# Tuning an antibody Fv against a HicB family antitoxin

The starting design was an antibody Fv of 225 residues, set against a type II toxin-antitoxin system HicB family antitoxin from a Poribacteria bacterium. Nothing was tested at the bench: all structures and effects on binding are a model's predictions. Residues are numbered sequentially along each chain, not by an antibody scheme.

Target: MVAMGYKDYIAHIFYSEEDGCFVGDLVGIRDIVCFHADSLEEIRTVFEETVNDYVLMCEELGRPAQKPVLENQAVAAG

Starting design: VH: EVQLVESGGGLIQPGGSLRLSCAASGLTSKYFDMSWVRQAPGKGLEWVSVLGHRIPPKYAGSVKGRFTISRDNSKNTLYLQMNSLRAEDTAVYYCARGVAFGGMDVWGQGTTVTVSS VL: DIQMTQSPSSLSASVGDRVTITCRASQSEGYTLNWYQQKPGKAPKLLIYAADYLQSGVPSRFSGSGSGTDFTLTISSLQPEDFATYYCQQSYSSGTITFGPGTKVDIK

Here is the predicted structure of the unmutated complex.
Amino acid sequence: MVAMGYKDYIAHIFYSEEDGCFVGDLVGIRDIVCFHADSLEEIRTVFEETVNDYVLMCEELGRPAQKPVLENQAVAAG
Amino acid sequence: EVQLVESGGGLIQPGGSLRLSCAASGLTSKYFDMSWVRQAPGKGLEWVSVLGHRIPPKYAGSVKGRFTISRDNSKNTLYLQMNSLRAEDTAVYYCARGVAFGGMDVWGQGTTVTVSS
Amino acid sequence: DIQMTQSPSSLSASVGDRVTITCRASQSEGYTLNWYQQKPGKAPKLLIYAADYLQSGVPSRFSGSGSGTDFTLTISSLQPEDFATYYCQQSYSSGTITFGPGTKVDIK
């Protein structure tokens, strides 16, 4: 598993044997935002495009894009 | 305003093929996921397939190998190619726009597929 | 594959009642559960997304809660237009999607 960052978002990347490709998920947000690529070199570009697309899709849906949740704030909310 | 209109349904014999279309109008970008969801008479909703920009096409186990989802972004149209049809494929077929993180927020009116001798 | 259940499968209620519908998924995917309303002969309508966010244009008497495998849809004061069938639906990081079997809410 590999971690990457872009515009405050973090992705965890792993190889999916079922899909035969690398798969990435944005972490620290409640929304499921996924992407895939055939190589680790390609997946950086796909990750950045996915983050940009996520923000644009939230705007089109009329919803705020989620930001990664800080651990201490989740505990305080209870 | 985003609108989805399905077409291509009809009566077909078992073993036959049909191609469903879903024409989209409005702000349906290539970045949204598009799904087919079906509902047999008197039954609940059953997801059939999804096509996303960032994920490979996915299929319910009951249709894998027989159905193929595709999209023509230049025509803003989603397709479902249904081969080797069976009586249990009889249903109203909806297309829907959505995302994994936000559900399916726009649905078409549905097109009816009847598979019977 | 992932299984979903809904409880109850049907219920009868009066206008003004508080209605609670539950959904259980066989696998946890956090907050990826959505709720839909469907009336006979109509396409489903999205009510709640991501467990507890209210879809635009949906009355505030609808609310969602839960995470992981257990989720609840609540209608705080049932109205005549709320008699319908309600479905939960989970989206998985694998890209697959599953609907619950539905809960029919009828007039008592």

Heavy Tyr31, Phe32 and Val99 lay along a target helix around Met57. Heavy Phe101, in CDR-H3, sat between that helix's Tyr54, Met57, Cys58 and Leu61 and a target loop bearing Asp31 and Ile32. In CDR-H2, heavy Arg54 hydrogen-bonded to target His36 and formed salt bridges with Glu49 and Asp53, while heavy Lys58 paired with Asp19. Light Tyr31 and Asp52 met target Arg30, and light Tyr49 and Gln55 met Arg63.

Each step was compared with the reference, meaning the best design so far.

## Step 1: light T32N and S91Q

Light T32N with S91Q left predicted affinity about level. Light Asn32 rested against target Ile32 as the threonine had, and light Gln91 only grazed it, like the serine. Neither amide found a new partner, and the starting design remained the reference.

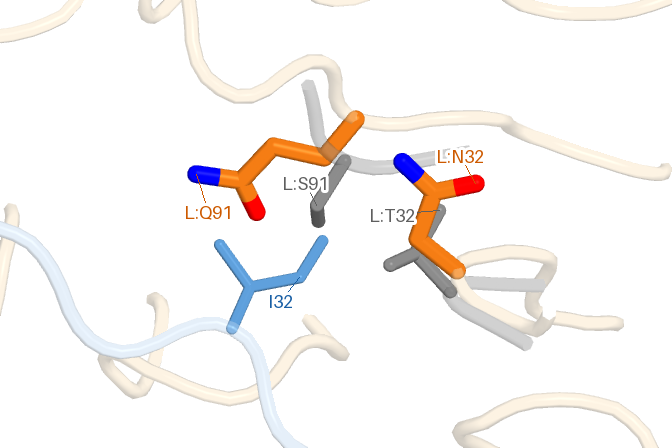
Light T32N and S91Q near target Ile32, with old side chains in gray, new ones in orange and target residues in blue. Throughout, dashed lines are the polar contacts of just the one model drawn; the text goes by what most predictions agree on, which may be fewer bonds.

## Step 2: heavy R54H and G102N

Heavy R54H with G102N performed much like the reference in silico and was not kept. Heavy His54 gave up the salt bridges but retained the hydrogen bonds to target His36, formed one to Asp53, and lay against Phe35, Val46 and Thr50. Heavy Asn102 bonded to target Asp31 and the Ile32 backbone, replacing the glycine's bond to Arg63. Gains and losses may have cancelled.

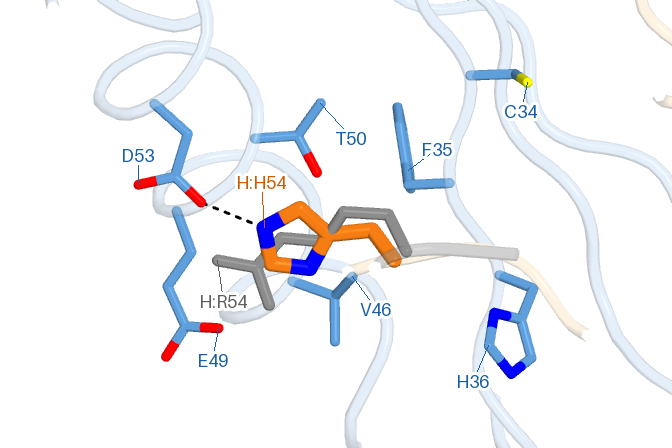
Heavy R54H with target Phe35, His36, Val46, Glu49, Thr50 and Asp53.

## Step 3: heavy L27Y and Y31W

Predicted binding hardly moved with heavy L27Y and Y31W. The larger ring of heavy Trp31 added target Leu56 to the tyrosine's contacts with Asp53 and Met57, while heavy position 27 still only brushed Glu60. The extra aromatic surface brought no evident benefit, and the reference stood.

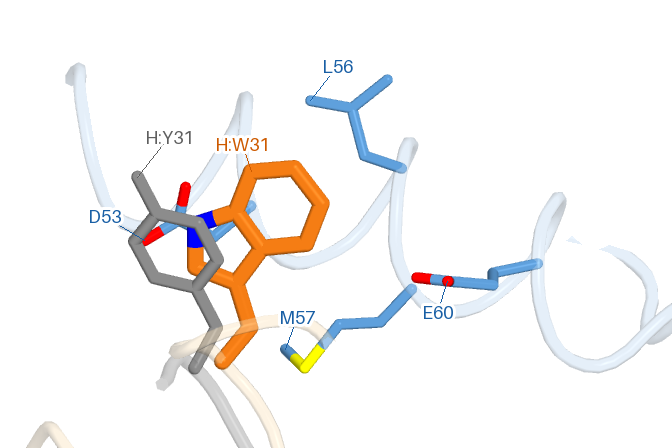
Heavy Y31W beside target Asp53, Leu56, Met57 and Glu60.

## Step 4: heavy P57T and light T32N

Heavy P57T with light T32N outperformed the reference in silico, and both were carried forward. The contacts do not explain why. Heavy position 57 had no steady partner before or after, light position 32 stayed against target Ile32, and heavy Arg54 lost its hydrogen bond to Thr50. Removing a proline might have let CDR-H2 settle differently, but that substitution was never tried alone.

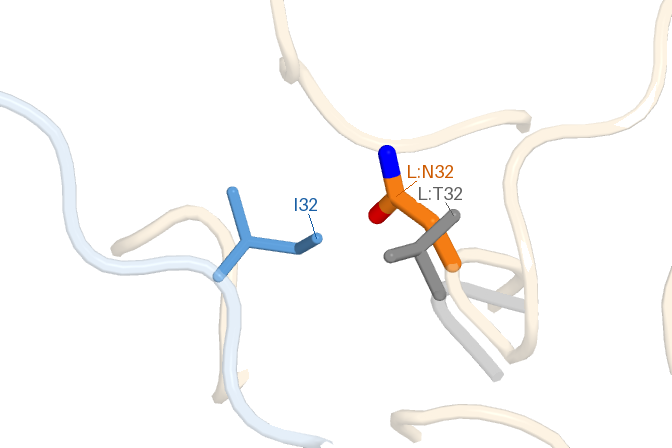
Light T32N next to target Ile32.

## Step 5: heavy V99F and light D52Y

Predicted affinity fell sharply with heavy V99F and light D52Y, and the pair was discarded. Heavy Val99 had touched target Met57, and light Asp52 had formed a salt bridge with Arg30. The variant could not be placed reliably, so its contacts are unknown. Crowding at the helix and loss of the charge pair are both plausible causes.

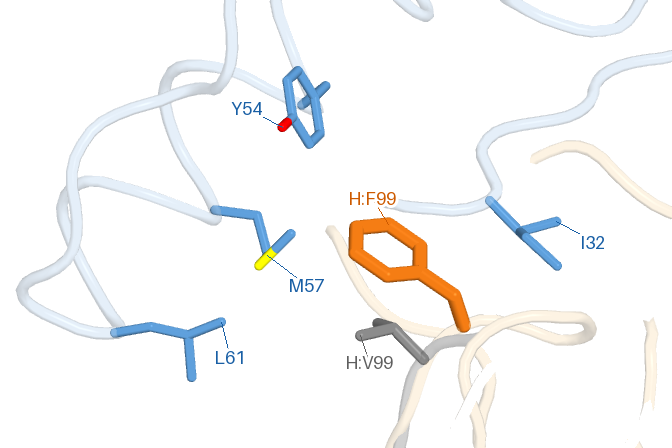
Heavy V99F with target Ile32, Tyr54, Met57 and Leu61.

## Step 6: heavy R54I and F101L

The variant carrying heavy R54I and F101L underperformed in silico and was set aside. Heavy Ile54 lost the arginine's salt bridges and its bond to target His36, meeting Val33, Met57 and the Cys34 backbone instead. Heavy Leu101 kept target Tyr54 and Met57 but no longer reached Asp31, Val33 or Leu61. Either the lost polar anchoring or the smaller hydrophobic footprint could have been responsible.

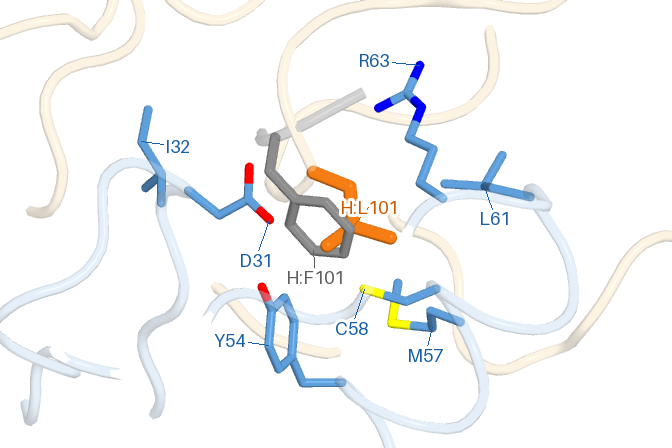
Heavy F101L among target Asp31, Ile32, Tyr54, Met57, Cys58, Leu61 and Arg63.

## Step 7: heavy F32L and light D52S

Heavy F32L with light D52S was predicted to diminish binding, leaving the reference unchanged. The substitutions removed a ring that had covered target Met57 and Leu61, along with the charge that had paired with Arg30. The modelled arrangement was too uncertain to show what replaced those contacts.

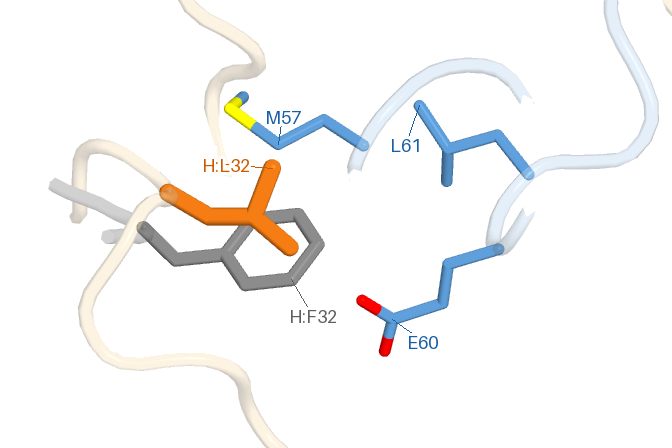
Heavy F32L near target Met57, Glu60 and Leu61.

## Step 8: heavy D33A and F101M

With heavy D33A and F101M, predicted affinity decreased, and neither was retained. Heavy position 33 made no lasting target contact in either form. Heavy Met101 gained a backbone hydrogen bond with target Ile32 but, like leucine, kept only Tyr54 and Met57 from the ring's neighbors. A flexible chain probably filled this space less well than a broad ring.

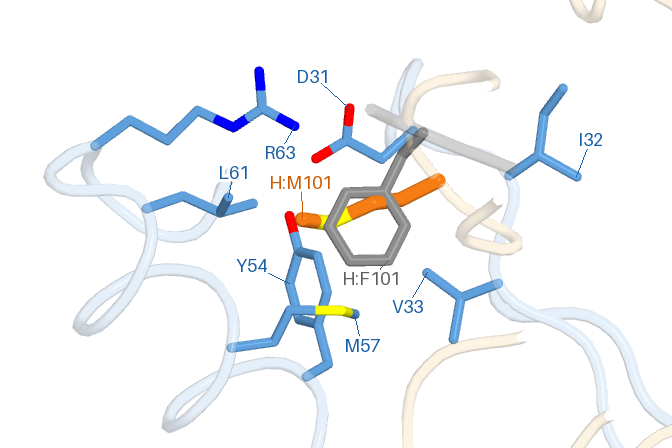
Heavy F101M with target Asp31, Ile32, Val33, Tyr54, Met57, Leu61 and Arg63.

## Step 9: heavy P56L and D105N

Heavy P56L and D105N were together predicted to boost binding, giving a new reference. The proline had touched only target His36, whereas the longer leucine also reached Asp19 and Cys21. Heavy Asn105 remained at the fringe of target Leu61, and light Tyr49 and Tyr53 gained interactions with Arg63. Better coverage of the target's strands is a likely contributor, though removing the aspartate's charge may also have mattered.

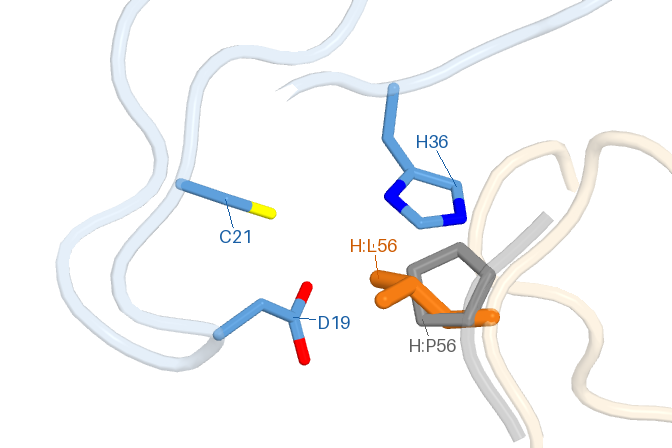
Heavy P56L beside target Asp19, Cys21 and His36.

## Step 10: heavy I55E and F101S

A large drop in predicted affinity followed heavy I55E and F101S, so both were dropped. Heavy position 55 only skimmed target Cys34 and His36 with either residue. Heavy Ser101 touched target Ile32 and bonded to its backbone, but lost all of the ring's contacts with the helix. Leaving that hydrophobic surface uncovered was probably costly, and the added acid may have compounded it.

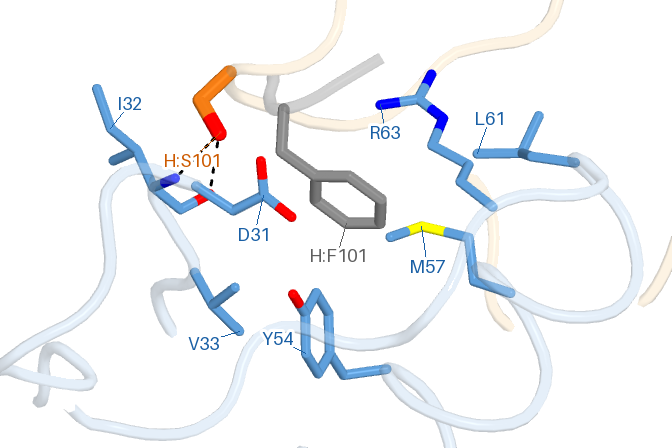
Heavy F101S with target Asp31, Ile32, Val33, Tyr54, Met57, Leu61 and Arg63.

## Step 11: heavy N105I and light Y31Q

Heavy N105I with light Y31Q underperformed in silico and was not adopted. Heavy Ile105 made fuller contact with target Leu61, and light Gln31 stayed against Arg30 while adding a hydrogen bond. These apparent gains do not account for the result. Arg30 may prefer an aromatic face, and elsewhere heavy Phe101 lost target Val33 and light Tyr53 shifted from Arg63 to Arg30.

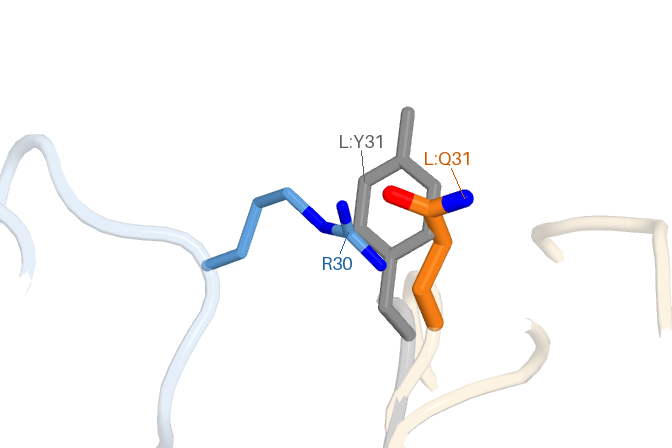
Light Y31Q next to target Arg30.

## Step 12: light Y31T and D52L

Light Y31T with D52L was predicted to diminish binding greatly, and the reference held. Both new side chains still touched target Arg30, but the aromatic ring and the salt bridge were gone. Proximity alone seemed a poor replacement for chemistry suited to arginine's flat, positively charged tip.

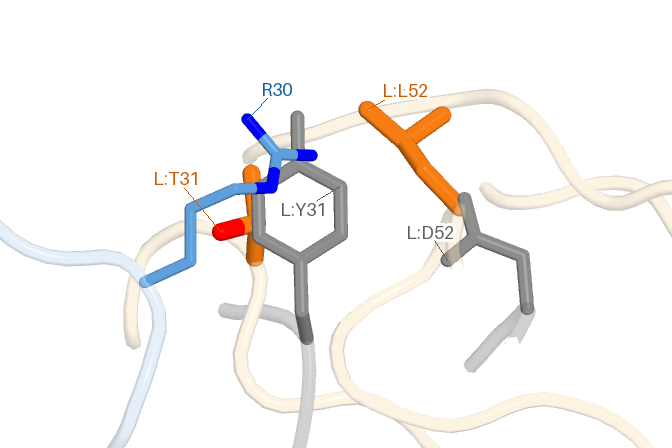
Light Y31T and D52L around target Arg30.

## Step 13: heavy K58R and light S93K

Predicted affinity increased with heavy K58R and light S93K, and this variant became the reference. Heavy Arg58 preserved the salt bridge to target Asp19. Light Lys93 lay against target Ile32, which the short serine had scarcely reached, although light Tyr49 and Tyr53 lost hydrogen bonds to Arg63 and Gln66. Arginine's broader charged group, lysine's reach or its added charge could each have helped on this acidic target.

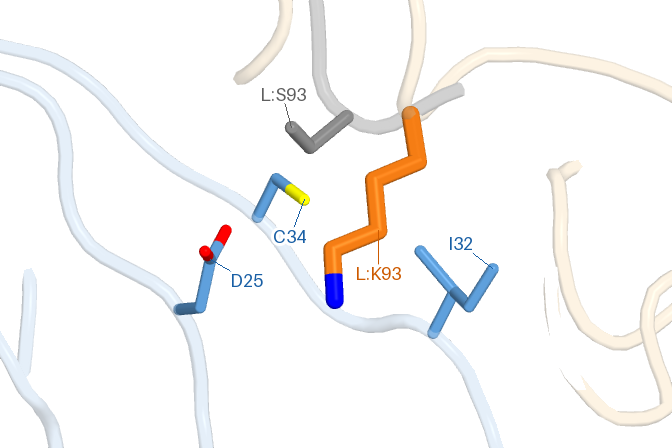
Light S93K near target Asp25, Ile32 and Cys34.

## Step 14: heavy R54Y and I55Q

Heavy R54Y with I55Q roughly matched the reference in silico and was not taken forward. Heavy Tyr54 lost the salt bridges but spread across target Phe35, Val46, Glu49 and Thr50, with hydrogen bonds to His36 and Asp53. Heavy Gln55 stayed peripheral. As with histidine, a polar ring appeared able to stand in for arginine.

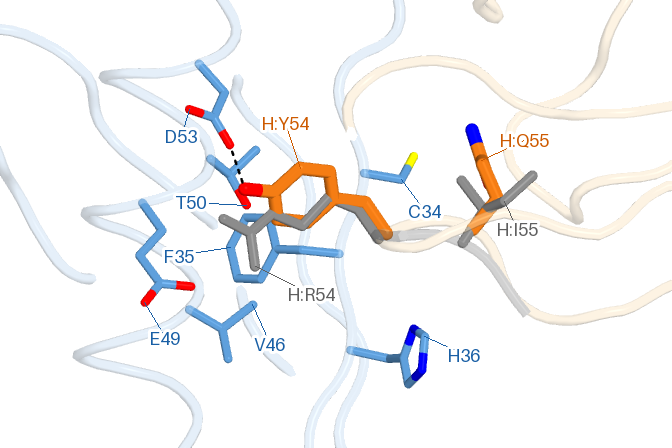
Heavy R54Y and I55Q with target Cys34, Phe35, His36, Val46, Glu49, Thr50 and Asp53.

## Step 15: heavy F32Y and light S91Q

The combination of heavy F32Y and light S91Q outperformed the reference in silico and replaced it. Heavy Tyr32 kept the ring against target Met57 and Glu60 and added a hydrogen bond to Glu60. Light Gln91 came just within reach of target Ile32. The new hydroxyl offers the clearer explanation, although its effect was not isolated.

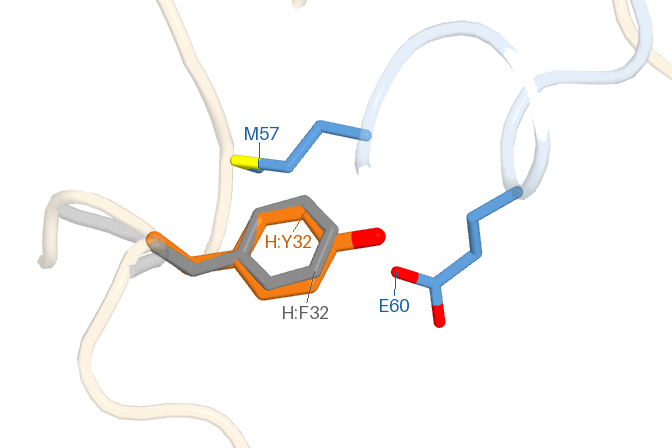
Heavy F32Y beside target Met57 and Glu60.

## The final design

The step 15 variant was the best overall, with far stronger predicted binding than the start and a confidently modelled interface. It carried heavy F32Y, P56L, P57T, K58R and D105N, and light T32N, S91Q and S93K. In this model, light Lys93 also formed a salt bridge with target Asp25.

Final design: VH: EVQLVESGGGLIQPGGSLRLSCAASGLTSKYYDMSWVRQAPGKGLEWVSVLGHRILTRYAGSVKGRFTISRDNSKNTLYLQMNSLRAEDTAVYYCARGVAFGGMNVWGQGTTVTVSS VL: DIQMTQSPSSLSASVGDRVTITCRASQSEGYNLNWYQQKPGKAPKLLIYAADYLQSGVPSRFSGSGSGTDFTLTISSLQPEDFATYYCQQQYKSGTITFGPGTKVDIK

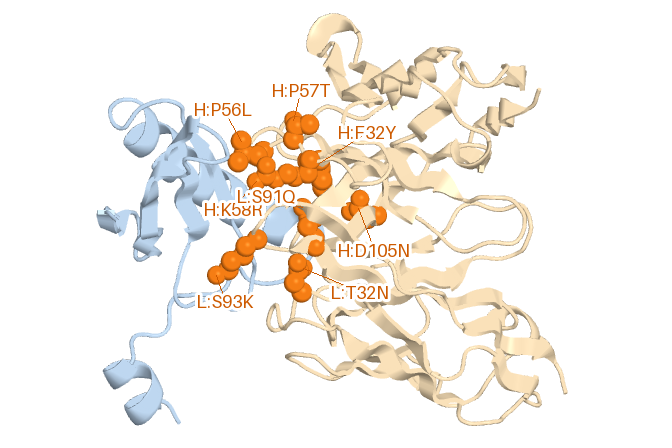
The final complex, with the target in pale blue, the binder in pale orange and side chains that differ from the start as orange spheres.

## What this target wants

Because substitutions came in pairs, these preferences are inferences. The predictions favored aromatic cover for the helix around target Met57: phenylalanine at heavy 101, reaching Tyr54 and Leu61, and tyrosine at heavy 32, bonding to Glu60. At target Arg30, they favored aspartate at light 52 and tyrosine at light 31.

Heavy 54 was best served by side chains able to hydrogen-bond with target Asp53 while holding the backbone against His36, whether arginine, histidine or tyrosine. The leading design also placed leucine at heavy 56 over target Cys21 and His36, and positive charges at heavy 58 and light 93 opposite Asp19 and Asp25.

The predictions argued against replacing the heavy 101 ring with aliphatic or small polar side chains, and against stripping the acid or ring from around target Arg30. Extra contacts alone, as with tryptophan at heavy 31, did not ensure higher predicted affinity.